# A Minibinder on the Strands of Advenella Esterase: What Does Each Edit Do?

The binder covers a face of the esterase built mostly from neighbouring strands, with a short loop at one edge. Greasy and aromatic side chains form its middle. Positively charged side chains are prominent around them, with a few acidic ones mixed in. A good partner therefore has to fit a water-shy centre and also satisfy charge and hydrogen bonds around it.

The target is the esterase from Advenella: MTDQTLPEHYRPLNRFSSFSDLTGPFYEKVVDGRHIGIGIRVEESHLNKVGVAHGGLIMTVADNAFGDAILNANEEPVSFVTMSLTCEFMSAVHAGDWLEATVDIQRKGKRVVFANCDLRVGDKKVAFATALFSMINTTKA

The starting binder is a 90-residue minibinder: MSIDDDMEVRRVSSGEERLYEVTALEGRSRVVVRADNEIEARSMGRSEILLALIAGGLPPDTDLEIFVDPDKPDPLDATVNGVPTVISLN

Co-folded model of the target and the binder:
Amino acid sequence: MTDQTLPEHYRPLNRFSSFSDLTGPFYEKVVDGRHIGIGIRVEESHLNKVGVAHGGLIMTVADNAFGDAILNANEEPVSFVTMSLTCEFMSAVHAGDWLEATVDIQRKGKRVVFANCDLRVGDKKVAFATALFSMINTTKA
Amino acid sequence: MSIDDDMEVRRVSSGEERLYEVTALEGRSRVVVRADNEIEARSMGRSEILLALIAGGLPPDTDLEIFVDPDKPDPLDATVNGVPTVISLN
């Protein structure tokens, strides 16, 4: 039985794309005005044939978390594209789990951003992602 | 050759400190990263090496050593073909 209430400090995430609408709903965690991470309740529609969360869903959660972190790290609107994203799957994720993603931006320049992402269910790290993003047409050097 | 074809990860610290040397591209590229385990170290080292090659406009046969300082977000410090070099991310 899944818990339908959101964990403390989570609110619906403003959508970034039609793809996020198809795979969501996604939520953001905000504490005292600071954006902490992204969350999602894993549901039956997110499972692969084996009955665990699809690896593609987990990567989508990570990608949304990276996007949220980069947008919140910039005072002005920015555009960027993924150059590389890798994900290491460490433990299965099941329907009913609350999957959380927390991003740590490792290097941030005007042309390229490198970040990593911890994905957790409770205290358990279930996946680890790293990514490089190319910044597009950033305003004012 | 893909960076993934010959990547190696080796723990280079003892005790509670977790430092890993990640090498790639026939041993020509290397970086030491702090990570919780070899799996994460591989991913982080891969990204550091790719970032330096791309941002620096460097060919894959470059002799590259990257120095990671978590307190120094820009620029990326390296030696490029034996020469101390600062690779700009801007």
């Amino acid at each position: 039985m899944t818990d339908q209430t959101l964990p403390e400090h989570y609110r619906p995430l403003n959508r970034f794309s039609s793809f996020s609408d198809l795979t969501g709903p996604f939520y953001e965690k905000v504490v005292d005005g600071r954006h902490i991470g992204i969350g999602i309740r894993v549901e039956e529609s997110h499972l692969n044939k084996v009955g665990v969360a699809h690896g593609g869903l987990i990567m989508t959660v990570a990608d949304n978390a990276f996007g949220d972190a980069i947008l919140n790290a910039n005072e002005e609107p920015v555009s960027f594209v993924t150059m590389s994203l890798t994900c290491e799957f460490m433990s299965a994720v099941h329907a009913g789990d609350w999957l959380e993603a927390t991003v740590d931006i490792q290097r941030k320049g005007k042309r390229v951003v490198f970040a990593n992402c911890d994905l957790r269910v409770g205290d358990k790290k279930v996946a680890f992602a790293t990514a490089l993003f190319s910044m597009i047409n950033t305003t004012k050097a | 050759m893909s960076i993934d074809d010959d990547m190696e990860v080796r723990r280079v610290s003892s005790g509670e400190e977790r430092l890993y040397e990640v090498t790639a591209l026939e041993g020509r590229s290397r970086v030491v990263v702090r990570a919780d385990n070899e799996i994460e170290a591989r991913s982080m080292g891969r990204s550091e090496i790719l970032l330096a090659l791309i941002a620096g406009g460097l060919p894959p046969d470059t002799d590259l050593e990257i120095f990671v300082d978590p307190d120094k977000p820009d620029p990326l410090d390296a030696t490029v073909n034996g020469v101390p070099t600062v690779i700009s991310l801007n």

On the target, Phe114, Phe128, Thr130 and Leu132 lie in strands, as do the charged residues Glu88, Arg107 and Lys125. Gly109, Lys110 and Arg111 form the edge loop. The binder lays its first helix across the strands: Glu40 pairs with target Lys125, Ser43 meets Glu88, Phe128 and Thr130, Ser47 and Glu48 reach Phe114, and Leu51 packs against Arg107, Val112 and Leu132. Near its C-terminus, binder residues Ser88, Leu89 and Asn90 hold the edge loop, largely through hydrogen bonds.

All structures and binding effects here are computed from models; none has been tested at the bench. Each mutant is compared with the reference, the best design so far, which at first is the starting binder.

## 1. P73M

I only have budget for variants that improve binding. Does P73M qualify?

Prediction: It doesn't; binding is about flat, and the reference stays as it was. Pro73 sits in a binder loop and makes only marginal contact with target Arg107. Met73 packs on Ile105 and Arg107, and its backbone pairs with that of Lys108. The neighbouring binder residue Lys72 also gains a backbone hydrogen bond to Arg107. The longer, flexible side chain plausibly finds more surface to touch, but the contacts don't explain why this brings no predicted gain.

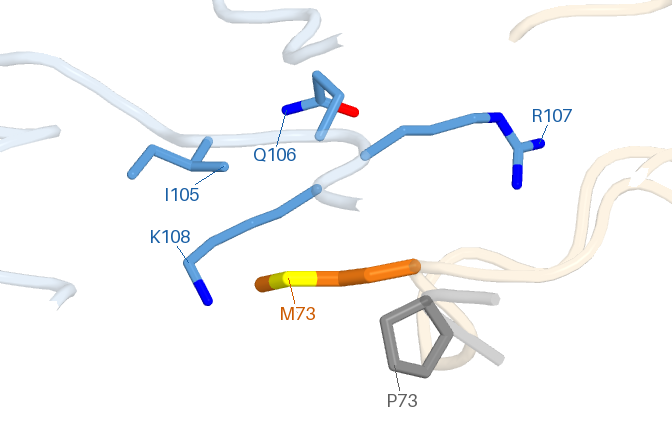
Close-up of P73M, with the old side chain in gray, the new one in orange and target residues Ile105, Gln106, Arg107 and Lys108 in blue. Throughout, dashed lines are the polar contacts of just the one model drawn; the text follows the consensus of the predictions, so the two can differ.

## 2. S47N

What consequence does S47N have for the binding of the binder to the target?

Prediction: Binding becomes far weaker, so the edit is not kept. Ser47, on the first helix, packs on target Phe114 and hydrogen-bonds to Thr130. Asn47 keeps both contacts and adds packing on Leu132, so the contact list alone does not account for the drop. One inference is that a larger polar side chain is poorly suited to a spot beside the greasy Phe114 and Leu132.

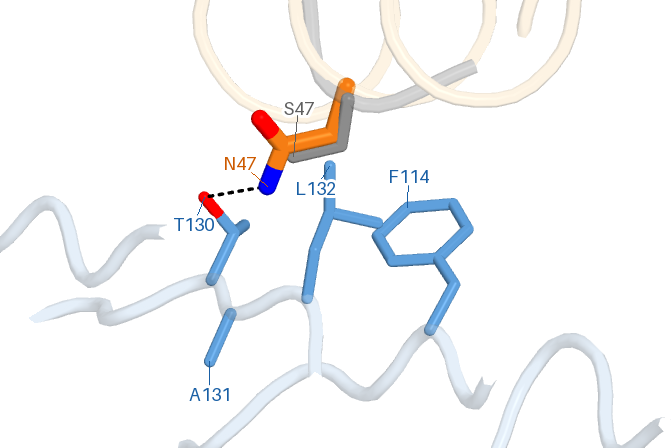
Close-up of S47N beside target residues Phe114, Thr130, Ala131 and Leu132.

## 3. I54V and N90A

Could I54V and N90A, made together, cost the binder some of its grip on the target?

Prediction: Yes, the grip loosens greatly, and the reference is unchanged. On the helix, Val54 still packs on target Met83, as Ile54 did. In the C-terminal loop, Asn90 packs on Lys110 and its side chain hydrogen-bonds to that residue's backbone; Ala90 loses both, keeping only its own backbone hydrogen bond to Arg111. Binder Leu89 also loses its backbone pairing with Arg111, while Arg46 gains a hydrogen bond to Thr86 and Leu50 packs on Leu132. Alanine has no polar side-chain group to replace asparagine's, which may contribute, but the pair cannot be separated.

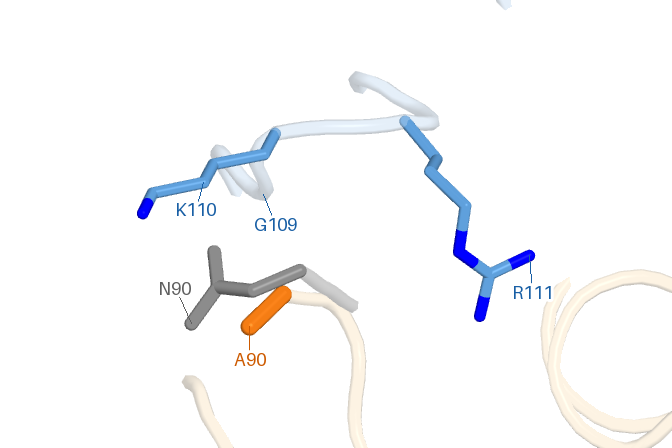
Close-up of N90A beside target residues Gly109, Lys110 and Arg111.

## 4. S43D and A55I

I only have budget for variants that improve binding. Does the pair S43D and A55I qualify?

Prediction: It doesn't; binding goes down sharply, and neither edit is carried forward. In the reference, helix residue Ser43 hydrogen-bonds to target Glu88 and packs on Phe128 and Thr130, while the backbone of Ala55 hydrogen-bonds to Arg111. The model cannot place Asp43 or Ile55 reliably, so their new contacts are unknown. Both are bulkier than the residues they replace, and crowding is a possible cause. Nothing here shows which edit matters more.

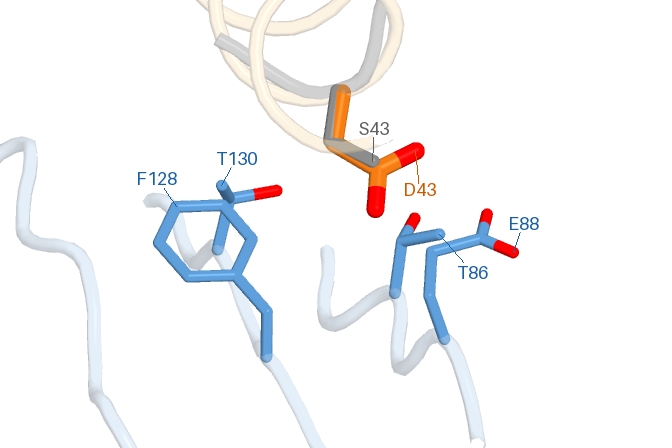
Close-up of S43D beside target residues Thr86, Glu88, Phe128 and Thr130.

## 5. E40F and E48K

What consequence do E40F and E48K, made together, have for the binding of the binder to the target?

Prediction: Binding becomes far weaker, and the reference stands. Both positions are on the first helix. Glu40 forms a salt bridge with target Lys125 and packs on Met90 and Phe128, although it also lies near the like-charged Asp118. Glu48 forms a salt bridge with Arg107 and packs on Phe114. The new side chains have no dependable modelled position. Even so, phenylalanine cannot replace the charge facing Lys125, and lysine brings a positive charge towards Arg107. Those changes plausibly hurt, in unknown proportion.

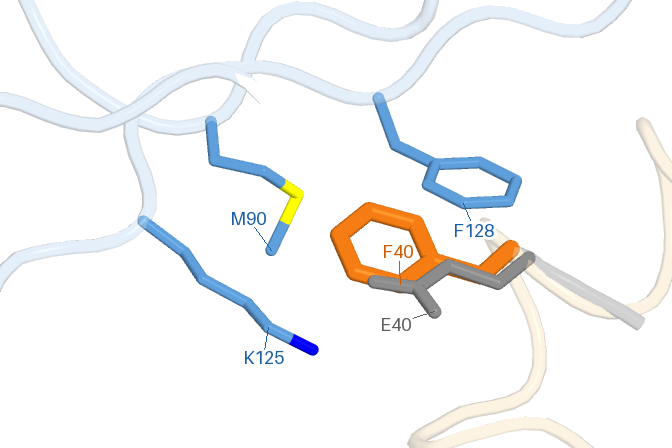
Close-up of E40F beside target residues Met90, Lys125 and Phe128.

## 6. A55Y

Could A55Y cost the binder some of its grip on the target?

Prediction: Yes, the grip loosens greatly, so Ala55 remains in the reference. This helix residue is small, and its backbone hydrogen-bonds to target Arg111. Tyr55 cannot be positioned with confidence, so the fate of that bond is unclear. The likeliest simple reason is size: tyrosine needs much more room than alanine.

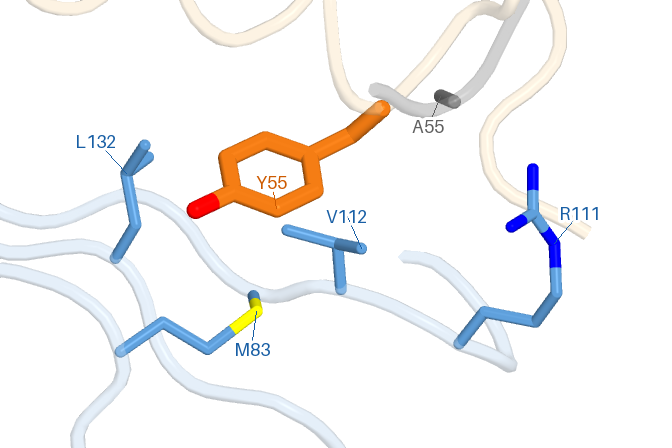
Close-up of A55Y beside target residues Met83, Arg111, Val112 and Leu132.

## 7. L89F

I only have budget for variants that improve binding. Does L89F qualify?

Prediction: It doesn't; binding goes down, and the reference keeps Leu89. This C-terminal loop residue packs on target Arg107, and its backbone pairs with those of Lys110 and Arg111. Phe89 keeps the packing and the Lys110 pairing but loses the one with Arg111. Elsewhere on the binder, Ala55 loses its backbone hydrogen bond to Arg111 and Leu76 its packing on Arg107. The bulkier ring may disturb how the binder sits along this edge.

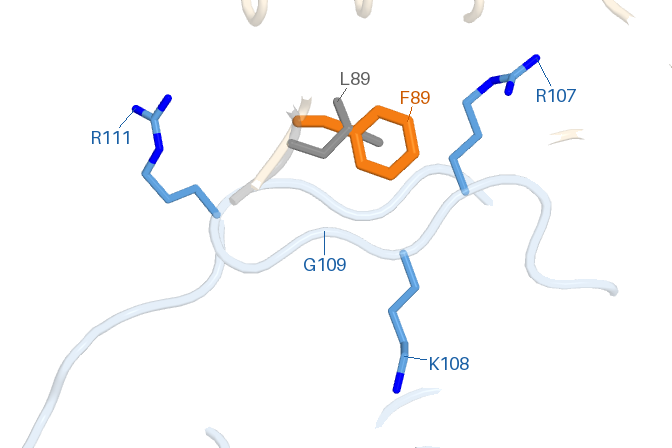
Close-up of L89F beside target residues Arg107, Lys108, Gly109 and Arg111.

## 8. L51F

What consequence does L51F have for the binding of the binder to the target?

Prediction: Binding becomes far weaker, and the edit is dropped. Leu51 is a helix residue packed on target Arg107, Val112 and Leu132. Phe51 retains all of these and also reaches Val113 and Phe114, while binder Leu50 gains packing on Leu132. In exchange, Ser43 no longer packs on Phe128, Ser88 loses its backbone hydrogen bond to Arg111, and Glu40 moves out of range of the like-charged Asp118. A larger ring may gain its own contacts at the expense of the surrounding fit.

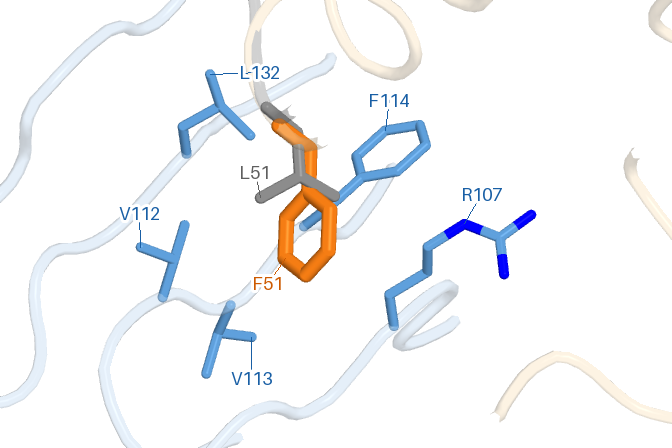
Close-up of L51F beside target residues Arg107, Val112, Val113, Phe114 and Leu132.

## 9. S43R

Could S43R cost the binder some of its grip on the target?

Prediction: Yes, the grip loosens greatly, and Ser43 is retained. In the reference this helix serine hydrogen-bonds to target Glu88 and packs on Phe128 and Thr130. Arginine could in principle attract Glu88, yet the model gives no reliable placement for it. Its much greater length and bulk may simply not fit where serine does.

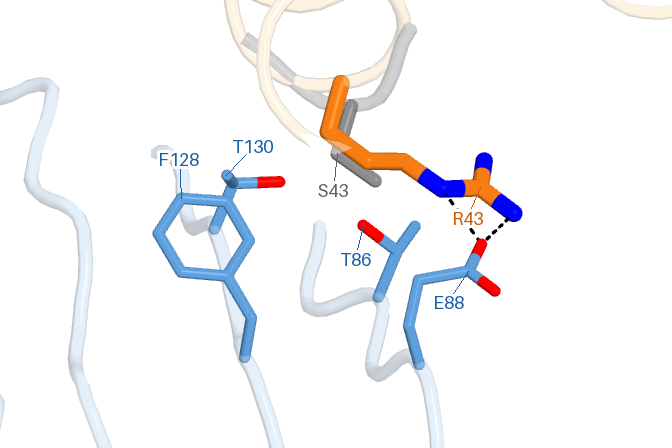
Close-up of S43R beside target residues Thr86, Glu88, Phe128 and Thr130.

## 10. S43H

I only have budget for variants that improve binding. Does S43H qualify?

Prediction: It doesn't; binding goes down sharply, and the reference is still the starting binder. His43 keeps serine's hydrogen bond to target Glu88 and its packing on Phe128, adds a hydrogen bond to Thr86 and packs on Glu88, but loses its packing on Thr130. These contacts do not readily explain so large a fall. The bulk of the ring is a possible reason, in keeping with the other replacements tried here.

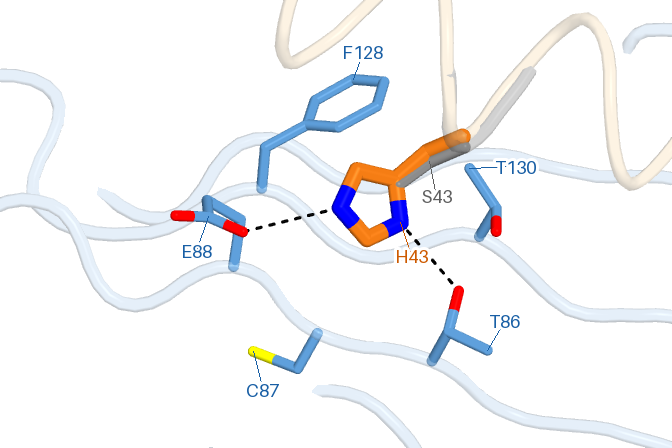
Close-up of S43H beside target residues Thr86, Cys87, Glu88, Phe128 and Thr130.

## 11. S47A and E48Y

What consequence do S47A and E48Y, made together, have for the binding of the binder to the target?

Prediction: Binding becomes stronger, and both edits enter the new reference. On the helix, Ala47 still packs on target Phe114 but gives up serine's hydrogen bond to Thr130. Tyr48 loses glutamate's salt bridge with Arg107, yet packs on both Arg107 and Phe114. Nearby, binder Met44 now packs on Gln106, Phe114 and Asn116. An aromatic ring can suit both a greasy neighbour and an arginine, which may help, but the shares of the two edits are unknown.

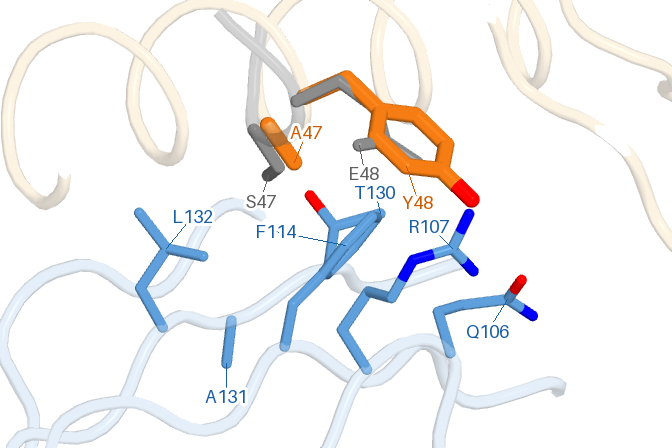
Close-up of S47A and E48Y beside target residues Gln106, Arg107, Phe114, Thr130, Ala131 and Leu132.

## 12. M44L and L89W

Could M44L and L89W, made together, cost the binder some of its grip on the target?

Prediction: Yes, the grip loosens greatly, so the reference keeps Met44 and Leu89. Helix residue Met44 packs on target Gln106, Phe114, Asn116 and Phe128; Leu44 keeps only Asn116 and Phe128. In the loop, Trp89 packs on Arg107 and Gly109 but loses leucine's backbone pairing with Lys110 and Arg111. Asn90 lets go of Lys110 and Ser88 of Arg111, though Asp74 gains a salt bridge with Arg107. Leucine's shorter reach and tryptophan's bulk may both contribute.

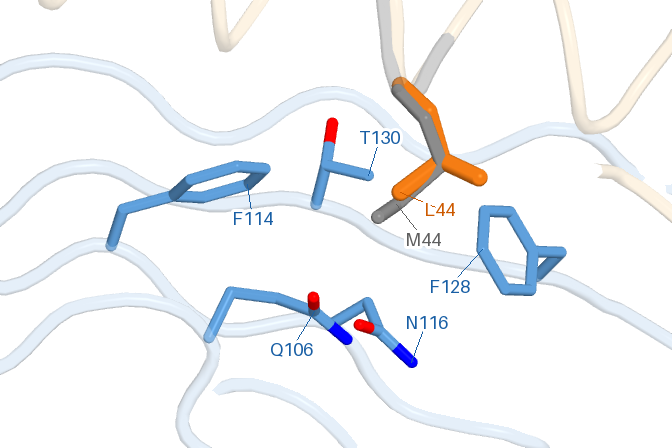
Close-up of M44L beside target residues Gln106, Phe114, Asn116, Phe128 and Thr130.

## 13. E40L and I54M

I only have budget for variants that improve binding. Does the pair E40L and I54M qualify?

Prediction: It doesn't; binding goes down sharply, and neither edit is kept. Leu40 still packs on target Met90 and Phe128, but glutamate's salt bridge with Lys125 is gone. Further along the helix, Met54 packs on Met83 just as Ile54 did. Binder Ile39 loses Met90, and Ser43 exchanges a hydrogen bond to Thr130 for one to Glu88. Losing the charge opposite Lys125 is a plausible part of the cost, but I54M is not isolated.

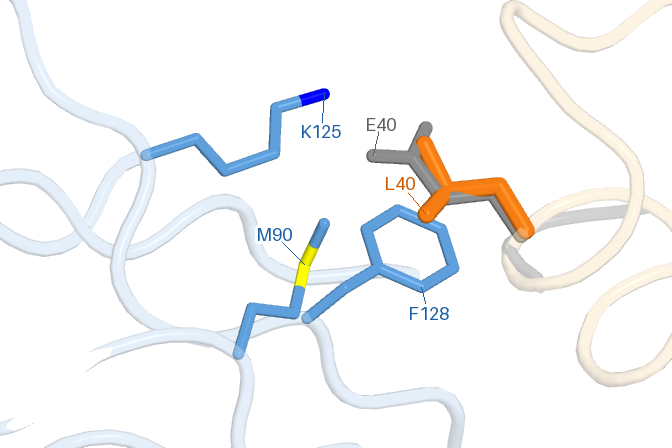
Close-up of E40L beside target residues Met90, Lys125 and Phe128.

## 14. L51F and A55V

What consequence do L51F and A55V, made together, have for the binding of the binder to the target?

Prediction: Binding becomes far weaker, and the reference does not change. Its Leu51 packs on target Arg107, Val112, Phe114 and Leu132, and the backbone of Ala55, one helical turn on, hydrogen-bonds to Arg111. Neither Phe51 nor Val55 settles into a trustworthy modelled position. Both add bulk, which may be hard to accommodate; the effect of A55V alone cannot be extracted.

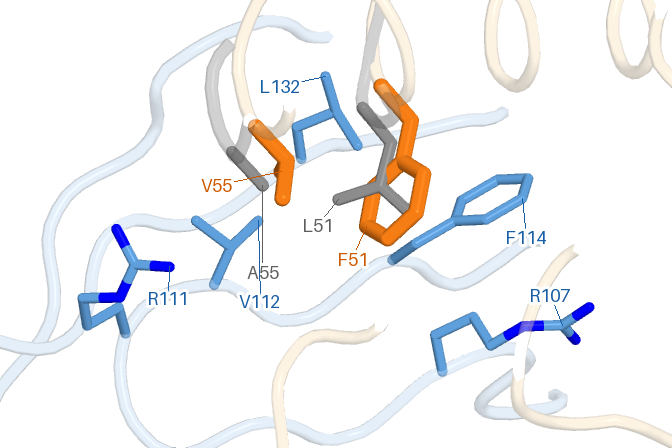
Close-up of L51F and A55V beside target residues Arg107, Arg111, Val112, Phe114 and Leu132.

## 15. P75T

Could P75T cost the binder some of its grip on the target?

Prediction: No, the grip tightens, and P75T joins S47A and E48Y in the reference. Pro75, in a binder strand, has no lasting contact with the target. Thr75 gains a backbone hydrogen bond to Arg107. Binder Tyr48 also gains a hydrogen bond to Gln106, and Pro73 exchanges its backbone hydrogen bond to Arg107 for backbone pairing with Lys108, while Ile39 loses Met90. A threonine backbone has more hydrogen-bonding capacity than a proline backbone, which may explain part of the gain.

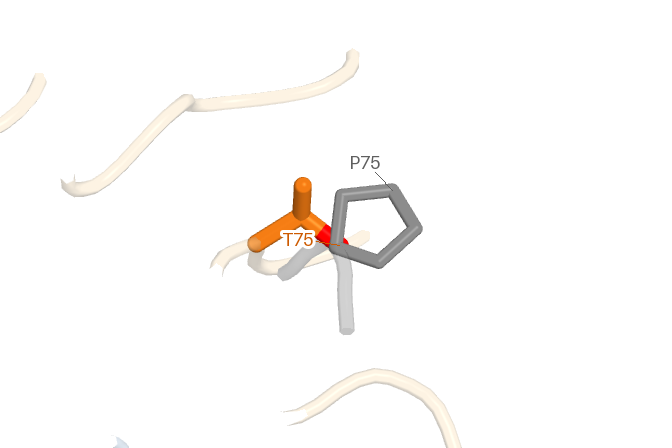
Close-up of P75T, where no target residue is close enough to be drawn.

## 16. L50W and L89E

I only have budget for variants that improve binding. Does the pair L50W and L89E qualify?

Prediction: It doesn't; binding goes down sharply, and the reference is retained. On the helix, Leu50 only grazes target Leu132, whereas Trp50 packs on it. In the loop, Glu89 hydrogen-bonds to the backbones of Lys110, Arg111 and Val112 and packs on Gly109 and Arg111, but loses leucine's packing on Arg107 and its backbone pairing. Tyr48 also stops packing on Arg107, and the backbones of Ala55 and Ser88 lose Arg111. The new contacts may not repay this wider loss, and the edits' effects remain entangled.

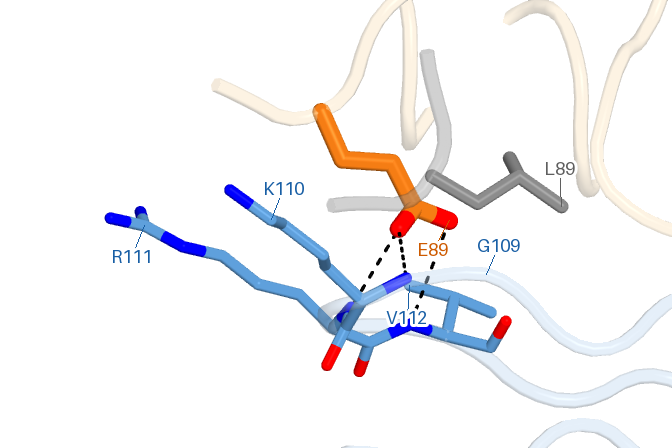
Close-up of L89E, with the old binder laid onto the new pose, beside target residues Gly109, Lys110, Arg111 and Val112.

## The best design

The overall best is the starting binder carrying S47A, E48Y and P75T, and it is predicted to bind far better than the start: MSIDDDMEVRRVSSGEERLYEVTALEGRSRVVVRADNEIEARSMGRAYILLALIAGGLPPDTDLEIFVDPDKPDTLDATVNGVPTVISLN

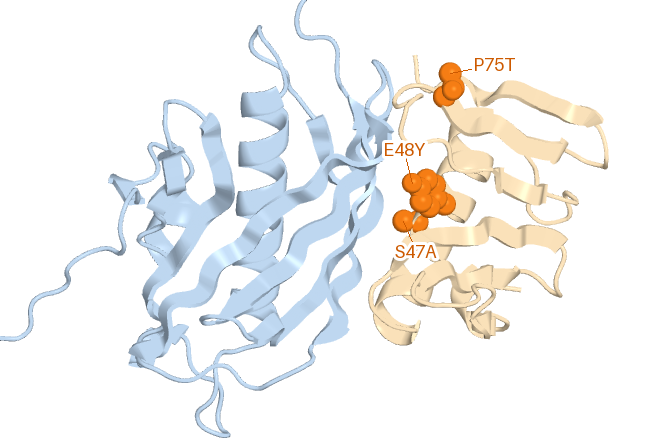
The whole final complex, with the target in pale blue, the binder in pale orange and the side chains that differ from the start as orange spheres.

## What this target wants from a binder

The predictions favor a closely fitted helix over the strands. At position 43 they favor a small serine near target Glu88, Phe128 and Thr130; aspartate, tested only in a pair, arginine and histidine all fare far worse. Position 55 also appears to need a small residue: tyrosine fails alone, and isoleucine and valine fail in pairs. At 51, leucine suits the patch around Arg107, Val112 and Leu132 better than phenylalanine, even though the ring touches more.

Beside Phe114, alanine at 47 with tyrosine at 48 is a favorable combination, while asparagine at 47 is not. The salt bridge from Glu48 to Arg107 is therefore replaceable, at least in that pairing. Glutamate at 40, facing Lys125, looks worth keeping, since both uncharged replacements accompany large losses, though always alongside another edit. Methionine at 44 is a sensible choice on similarly shared evidence, and position 54 remains unresolved.

Along the edge, the predictions favor leucine at 89, with its packing on Arg107 and backbone pairing to the Lys110 and Arg111 loop. Phenylalanine is worse there, and tryptophan and glutamate accompany larger losses in pairs. Asparagine at 90 may help hold Lys110. Threonine at 75 is preferred to proline, while methionine at 73 makes little difference. Above all, avoid adding bulk merely to gain contacts: on this surface, extra touching often comes with a poorer predicted result.